Nanobody design against a ThiamineS protein

The target is a ThiamineS protein from Pseudomonadota, or possibly a single domain of it.

Target sequence: MPRLTIAPNLRRHVDCPPLQLDGGTVGEVLRAAWQHSPRLQGYVLDEQGAVRQHVMVFVNGQRIHDRLGLSDAVAPADEVQIFQALTGG

Starting nanobody (VHH) sequence: QVQLQESGGGLVQAGGSLRLSCAVSGIIGDIEIDYWYRQAPGKQRELVAIISDQGIRLYADSAKGRFTISRDNTKNTVYLQMDNLKPEDTAVYYCNAQDDDDDYWGQGTQVTVSS

Co-folded model of the target and the binder:
Amino acid sequence: MPRLTIAPNLRRHVDCPPLQLDGGTVGEVLRAAWQHSPRLQGYVLDEQGAVRQHVMVFVNGQRIHDRLGLSDAVAPADEVQIFQALTGG
Amino acid sequence: QVQLQESGGGLVQAGGSLRLSCAVSGIIGDIEIDYWYRQAPGKQRELVAIISDQGIRLYADSAKGRFTISRDNTKNTVYLQMDNLKPEDTAVYYCNAQDDDDDYWGQGTQVTVSS
């Protein structure tokens, strides 16, 4: 099962420990994450469902390409990592 | 209290190299992630590189293939090796460290790349 981690500056706002989640795409893994930590969605996605400009999502060390459709593939051994850049507050 | 001090900046010609250092002092046992950011005049601060306490290294697209982040735990120092520098890399570079409770910032070190 893919593993999801979020950076400490996000964990201060949202209770989201490292999670083992089902999903074959970034979108599927994130949807499973919202079920565990519903408030996380608003920190990661904008109102259009796209990854926010100052939020970065990586799969196995590679930044995702599809920030709106979240279609990047996730293998069972992959790690999905979410970071928030401190550029606009 | 955790304190960060950047060094290694300076003036270099395009194509050159610099190694930035971020010395971490104080109560540092819980630092999970270290970052390098940069801010050019008139631009927003942007992420350059990330290193976790587990040794995972991540890079912004602008840094891939040219920059390398590393950590020496015996010296409590994070490095940014910058190769093939370009004028657009001109910025103040900041290190940032995070634990569960707080963010810590250095004062920044200026990097100027001349053509």
């Amino acid at each position: 099962m893919p593993r999801l981690t979020i950076a400490p500056n996000l964990r201060r706002h949202v209770d989201c420990p490292p999670l083992q989640l089902d999903g074959g795409t970034v979108g599927e893994v994130l949807r499973a994450a919202w079920q565990h930590s519903p408030r996380l969605q608003g920190y990661v996605l904008d109102e259009q469902g796209a990854v926010r400009q100052h939020v970065m999502v990586f799969v196995n060390g590679q930044r995702i390409h599809d920030r709106l459709g979240l279609s990047d593939a996730v293998a069972p051994a992959d790690e999905v990592q979410i970071f928030q850049a401190l550029t606009g507050g | 209290q955790v304190q960060l001090q950047e060094s290694g900046g300076g003036l270099v010609q395009a194509g050159g190299s610099l190694r930035l250092s971020c010395a971490v002092s104080g109560i540092i046992g819980d630092i999970e992630i270290d970052y390098w950011y940069r801010q050019a005049p008139g631009k927003q601060r942007e992420l350059v590189a990330i290193i976790s306490d587990q040794g995972i290294r991540l890079y912004a697209d602008s840094a891939k293939g040219r920059f390398t982040i590393s950590r020496d735990n015996t010296k409590n120092t994070v490095y940014l090796q910058m190769d093939n520098l370009k004028p657009e890399d001109t910025a103040v570079y900041y290190c940032n460290a995070q634990d569960d409770d707080d963010d810590y910032w250095g004062q920044g070190t200026q990097v100027t790349v001349s053509s």

The site on the target spans a helical stretch containing P8, N9, R11 and R12, a strand surface containing M56, F58, E79, Q81 and F83, adjoining loops, and the tail around A85, L86 and T87. Both chains are numbered sequentially, so nanobody positions follow no antibody numbering scheme. All structures are modeled, and every statement about binding is a prediction from those models, not a measurement. Each variant is made from, and compared with, the current lead, which at first is the starting nanobody.

The first mutation is I33F, in CDR1, where the isoleucine packs against the target's A7, P8 and F83. Predicted binding is essentially unchanged, and the mutation is not kept. The phenylalanine touches P8 and F83 but not A7, so in this background the larger hydrophobic side chain seems to offer no net gain.

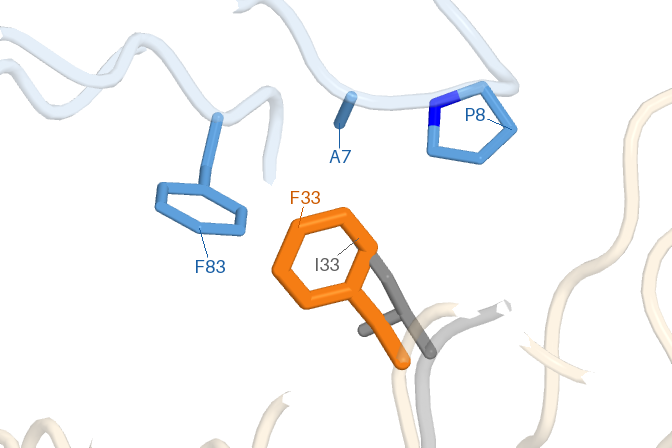
I33F beside the target's A7, P8 and F83, with the old side chain in gray, the new one in orange and target residues in blue. In every panel, a dashed line is a polar contact in that particular model; the description keeps to bonds found in a majority of the models.

Y35I replaces a CDR1 tyrosine that rests on the target's F83. The variant is predicted to bind about as well as the current lead, which stays in place. The isoleucine makes no lasting target contact and binder I33 loses the target's A7, while binder Q98 gains a hydrogen bond to the backbone of target N9. These changes may offset each other, or the tyrosine may contribute little here.

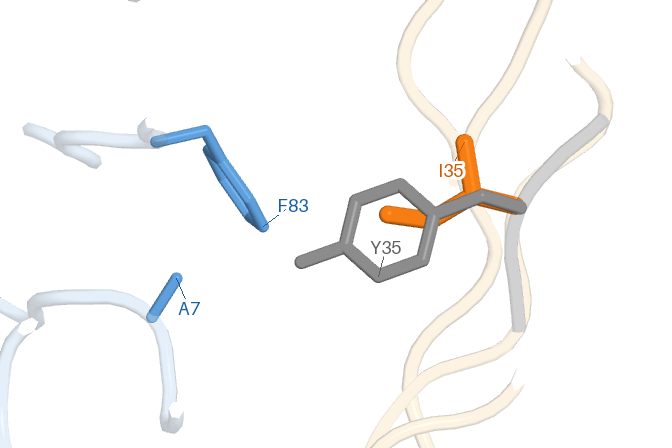
Y35I with the target's A7 and F83.

Q98L changes a CDR3 glutamine that lies against the target's P8 and N9. The mutation is predicted to harm binding and is dropped. The model finds no reliable placement for the variant, leaving no contacts to interpret. Glutamine's combination of reach and a polar tip may suit this partly polar spot.

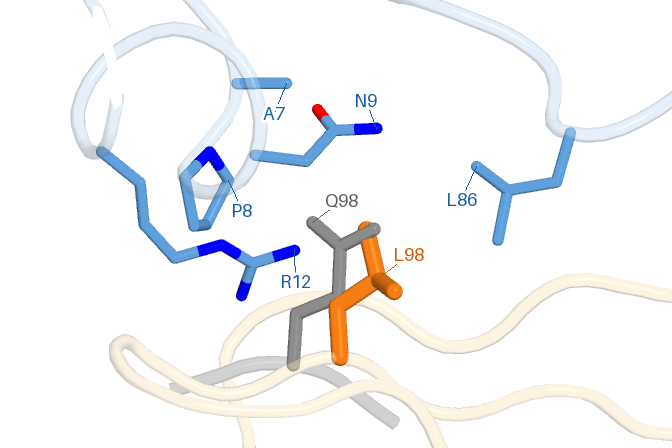
Q98L with the target's A7, P8, N9, R12 and L86.

L58Y and D100A come together. Binder L58, in CDR2, touches the target's F58, G61 and F83, while D100, in CDR3, forms a salt bridge with target R11 and a backbone hydrogen bond to R12. Given both mutations, the model expects improved binding, and this variant becomes the current lead. The tyrosine packs against the target's M56, F58 and R63 and hydrogen bonds to R63, whereas the alanine only grazes P8, R11 and R12. Binder I50 also reaches target M56, and binder I56 reaches target F58 and Q81. A ring with a hydroxyl plausibly suits this mixed surface, but the effects of the two mutations cannot be separated.

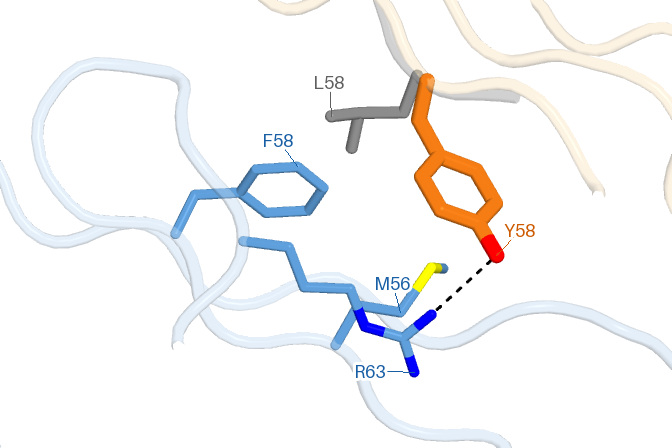
L58Y with the target's M56, F58 and R63, the old binder laid onto the new pose.

I33F is now tried in this new background, again replacing an isoleucine that touches the target's A7, P8 and F83. The modeled complex suggests tighter binding, and the mutation is carried forward. The ring sits on P8 and F83. Binder Y35, Y37 and Y58 pick up the target's F83, A85 and G61, respectively, while the contacts just gained by binder I50 and I56 disappear. The interface appears to settle differently, and a mutation's value evidently can depend on the rest of the binder.

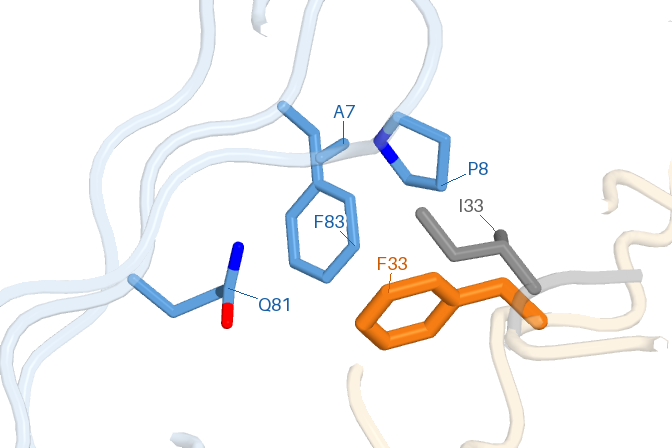
I33F with the target's A7, P8, Q81 and F83.

Y58V replaces the CDR2 tyrosine, which in the current lead lies across the target's F58, G61, Q81 and F83. The predicted change in binding is a large decrease, so the tyrosine stays. No dependable pose emerges. Valine is probably too short to cover the same surface, and it has no polar tip.

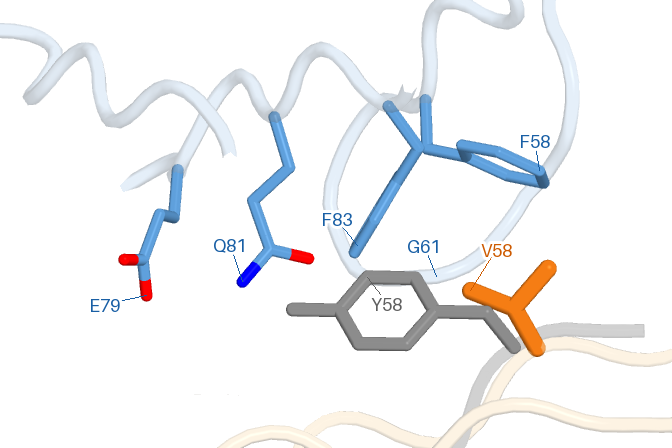
Y58V with the target's F58, G61, E79, Q81 and F83.

D101L and D102I change neighboring CDR3 aspartates. D101 only brushes the target's R12, and D102 hydrogen bonds to it through the backbone. In the model the variant behaves as a severely compromised binder, and it is discarded. Its position on the target is uncertain. Adjacent hydrophobic residues may disturb the loop's shape or sit poorly beside the arginine, though neither can be blamed individually.

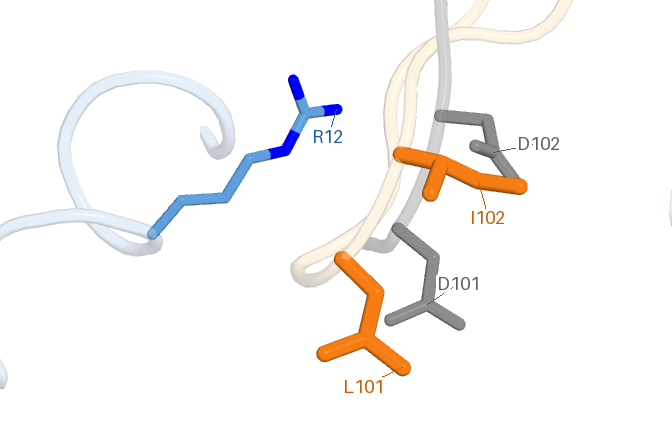
D101L and D102I with the target's R12.

I50V shortens a CDR2 isoleucine that packs against the target's F83. This is predicted to be very harmful to binding, and it is not kept. The valine still touches F83, but contacts shift around it. Binder Y58 trades the target's G61 and Q81 for M56, and binder Y37 loses A85, while binder F33 gains A7 and binder I56 gains Q81. The missing methyl group may help seat the interface, although the contacts do not readily explain so large an effect.

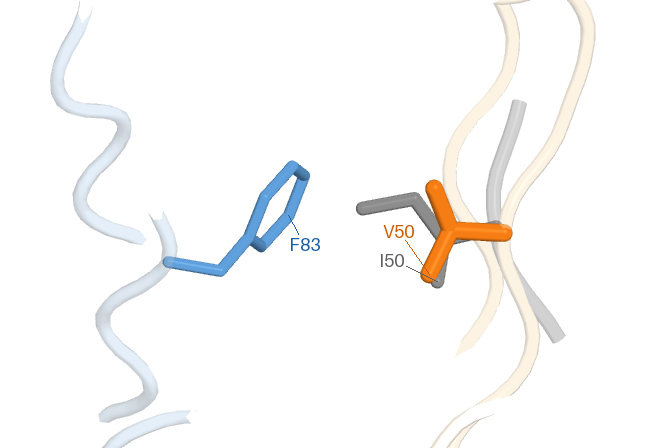
I50V with the target's F83.

E32I is paired with A100P. E32, in CDR1, touches the target's P8 and forms a salt bridge with R11, and the backbone of A100, in CDR3, hydrogen bonds to target R12. With these mutations the model expects greatly diminished binding, and both are dropped. The variant has no well-defined pose. Isoleucine cannot form the salt bridge, while proline restricts the backbone and lacks an amide hydrogen, so either or both could be responsible.

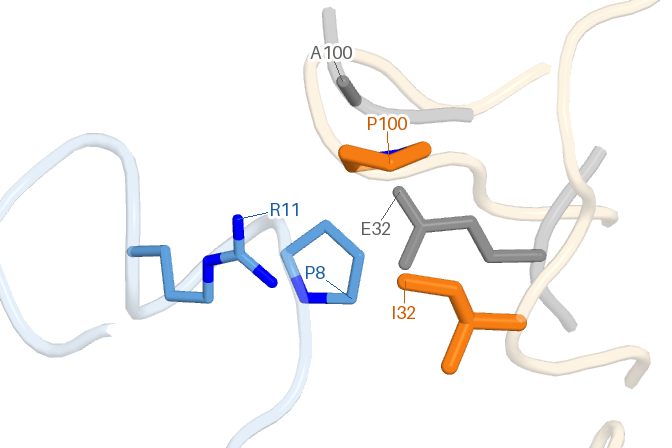
E32I and A100P with the target's P8 and R11.

I56R changes a CDR2 isoleucine that makes only marginal contact with the target's E79. The modeled complex suggests much tighter binding, and the variant becomes the current lead. The arginine packs against E79 and forms a salt bridge with it, and binder Y58 gains a hydrogen bond to the same glutamate. A long, positively charged side chain likely supplies the partner that this acidic edge of the site was lacking.

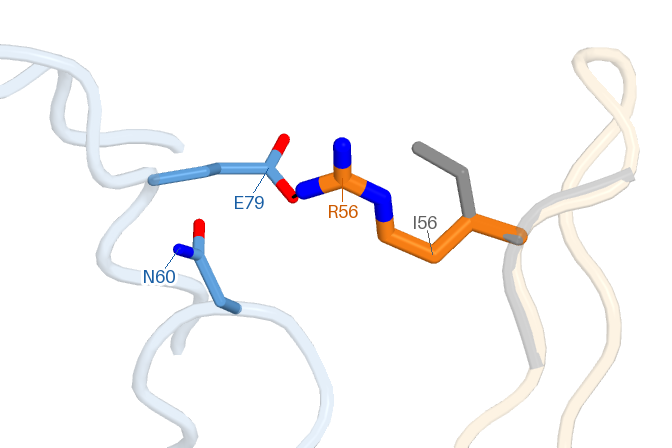
I56R with the target's N60 and E79.

Q98T returns to the CDR3 glutamine lying against the target's P8 and N9. Predicted binding decreases, and the glutamine is retained. The threonine barely reaches the target's P8 and R12, and binder D101 loses its backbone hydrogen bond to R12. Threonine is polar but short, and leucine is nonpolar, so the two results together suggest that both length and polarity matter here.

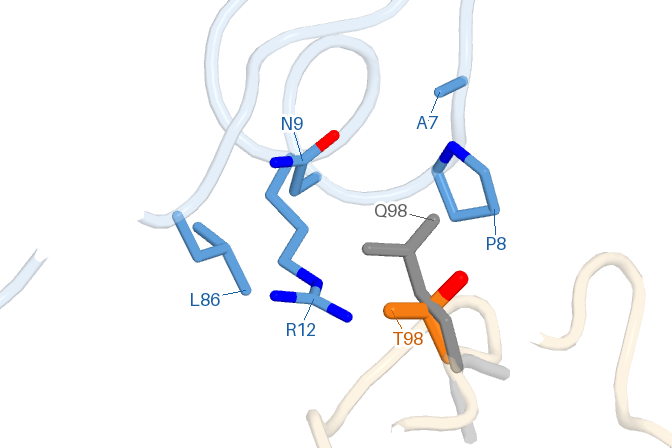
Q98T with the target's A7, P8, N9, R12 and L86.

Y58K replaces the CDR2 tyrosine, which covers the target's F58, G61, Q81 and F83 and now also hydrogen bonds to E79. The variant is predicted to be a far weaker binder and is set aside. The model cannot place it with confidence. Lysine could in principle pair with E79, but like valine it lacks the broad, flat ring that this surface seems to favor.

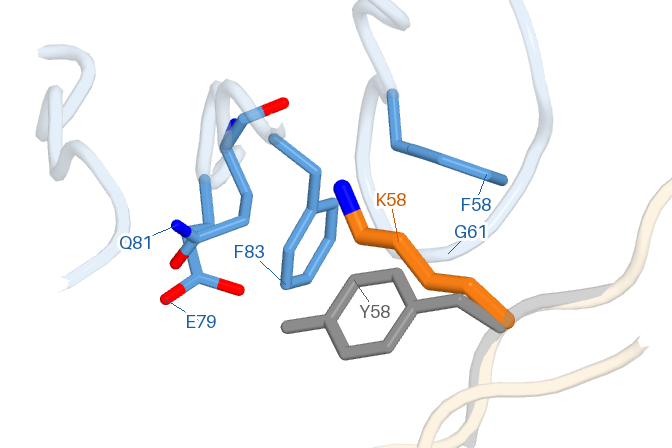
Y58K with the target's F58, G61, E79, Q81 and F83, the variant laid onto the earlier design's pose.

F33W enlarges the CDR1 ring, which in the current lead contacts the target's A7, P8 and F83. The mutation is predicted to do substantial harm to binding and is not kept. Tryptophan touches the same residues, and binder Y58 gains a hydrogen bond to target Q81. However, binder Y35, Y37 and R45 lose their packing against the target's F83, A85 and T87, respectively. The bulkier ring may prop the rest of the nanobody away from the target.

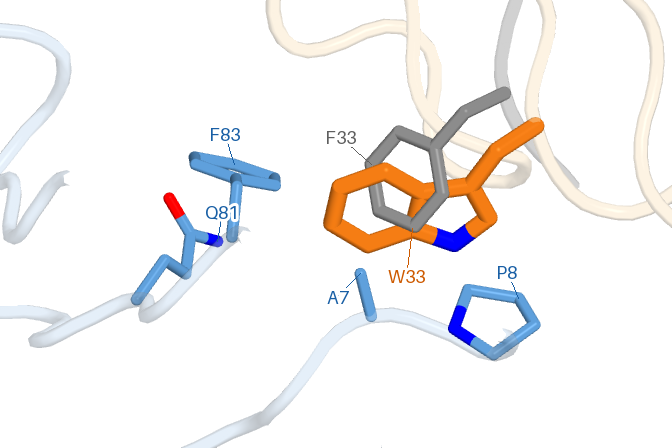
F33W with the target's A7, P8, Q81 and F83.

D102K reverses the charge of a CDR3 residue whose backbone hydrogen bonds to the target's R12. The model expects roughly unaltered binding, and the current lead stays as it is. The lysine keeps the hydrogen bond, probably because a main-chain contact depends little on side-chain charge. Loss of the charge at 102 is therefore unlikely by itself to explain the result for D101L with D102I.

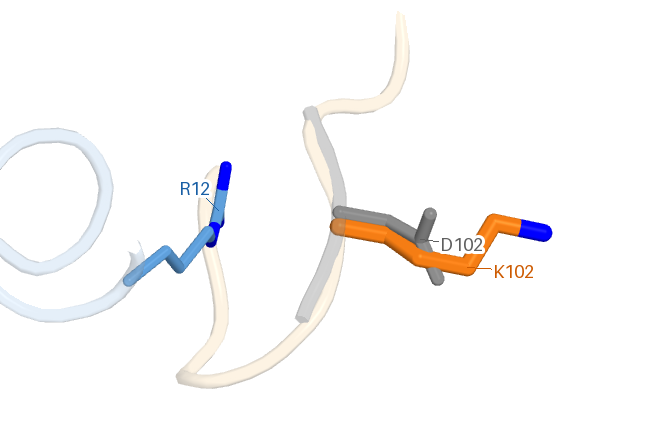
D102K with the target's R12.

F33V and Y58L together replace aromatic residues with aliphatic ones. Binder F33 touches the target's A7, P8 and F83, and binder Y58 covers the target's F58, G61, Q81 and F83 while hydrogen bonding to E79. The modeled complex suggests much looser binding, and the pair is dropped. The valine retains only P8, and the leucine loses Q81 and the bond to E79. Binder R45 also loses its packing on target T87, and binder D101 its backbone bond to target R12. Thinner coverage of the site is a likely cause, though each mutation's share is unknown.

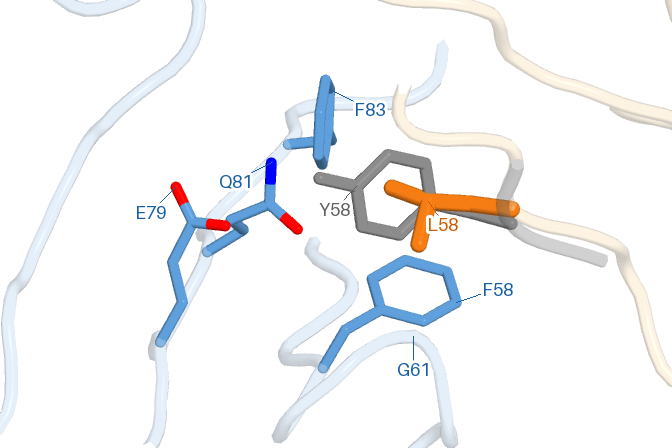
Y58L with the target's F58, G61, E79, Q81 and F83.

F33R puts a charged residue in place of the CDR1 ring that packs against the target's A7, P8 and F83. Predicted binding falls sharply, so the phenylalanine remains. The model gives no trustworthy pose. Burying a positive charge on this nonpolar patch, close to the target's R11, is probably costly.

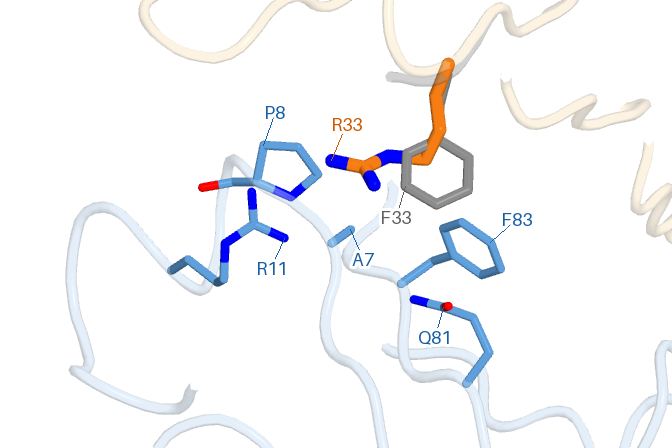
F33R with the target's A7, P8, R11, Q81 and F83, the variant laid onto the earlier design's pose.

E32D is combined with D101N. E32, in CDR1, touches the target's P8 and pairs with R11, and D101, in CDR3, makes a backbone hydrogen bond to target R12. The variant behaves as a weaker binder in the model and is not kept. The aspartate at 32 still touches P8 but loses the salt bridge. The asparagine keeps its bond to R12, and binder R45 gains a backbone-to-backbone hydrogen bond with target T87. Aspartate may be too short to reach R11, although D101N could also contribute.

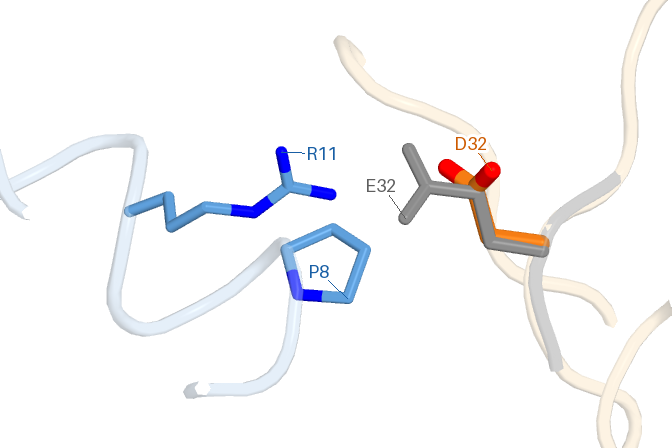
E32D with the target's P8 and R11.

The best design overall carries I33F, I56R, L58Y and D100A. It is predicted to bind far better than the starting nanobody, and its interface is modeled with confidence.

Final sequence: QVQLQESGGGLVQAGGSLRLSCAVSGIIGDIEFDYWYRQAPGKQRELVAIISDQGRRYYADSAKGRFTISRDNTKNTVYLQMDNLKPEDTAVYYCNAQDADDDYWGQGTQVTVSS

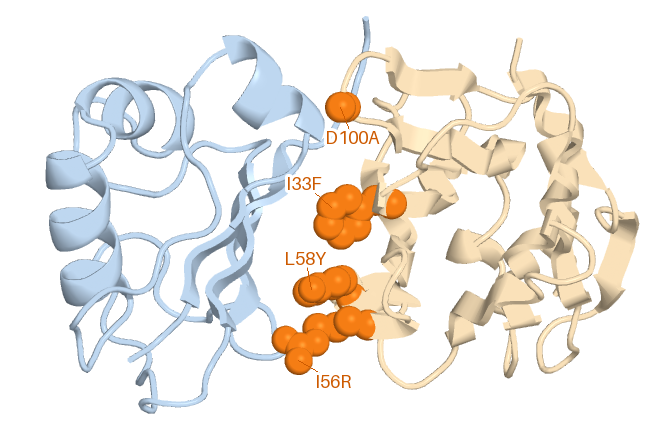
The whole final complex, with the target in pale blue, the binder in pale orange and side chains that differ from the start as orange spheres.

The predictions favor a binder that fits closely over the target's nonpolar patch and pairs with the charges at its edges. For the patch, they favor phenylalanine at binder position 33 against the target's A7, P8 and F83, isoleucine at 50 against F83, and tyrosine at 58 across the target's F58, G61, Q81 and F83. At the edges, they favor arginine at 56 to pair with the target's E79 and glutamine at 98 beside its P8 and N9. Glutamate at 32, opposite target R11, also appears worth keeping, although it is only ever changed alongside another position.

In the final model, the CDR3 backbone from 99 to 102 and a salt bridge from D103 hold the target's R12, while framework residues Y37, R45 and W105 meet the target's tail. These contacts seem best preserved, though position 102 tolerates lysine, and position 35 tolerates isoleucine in the starting design. The predictions argue against tryptophan or arginine at 33, valine at 50, valine or lysine at 58, and leucine or threonine at 98. They also disfavor hydrophobic residues at 101 and 102 together, and the combination of isoleucine at 32 with proline at 100.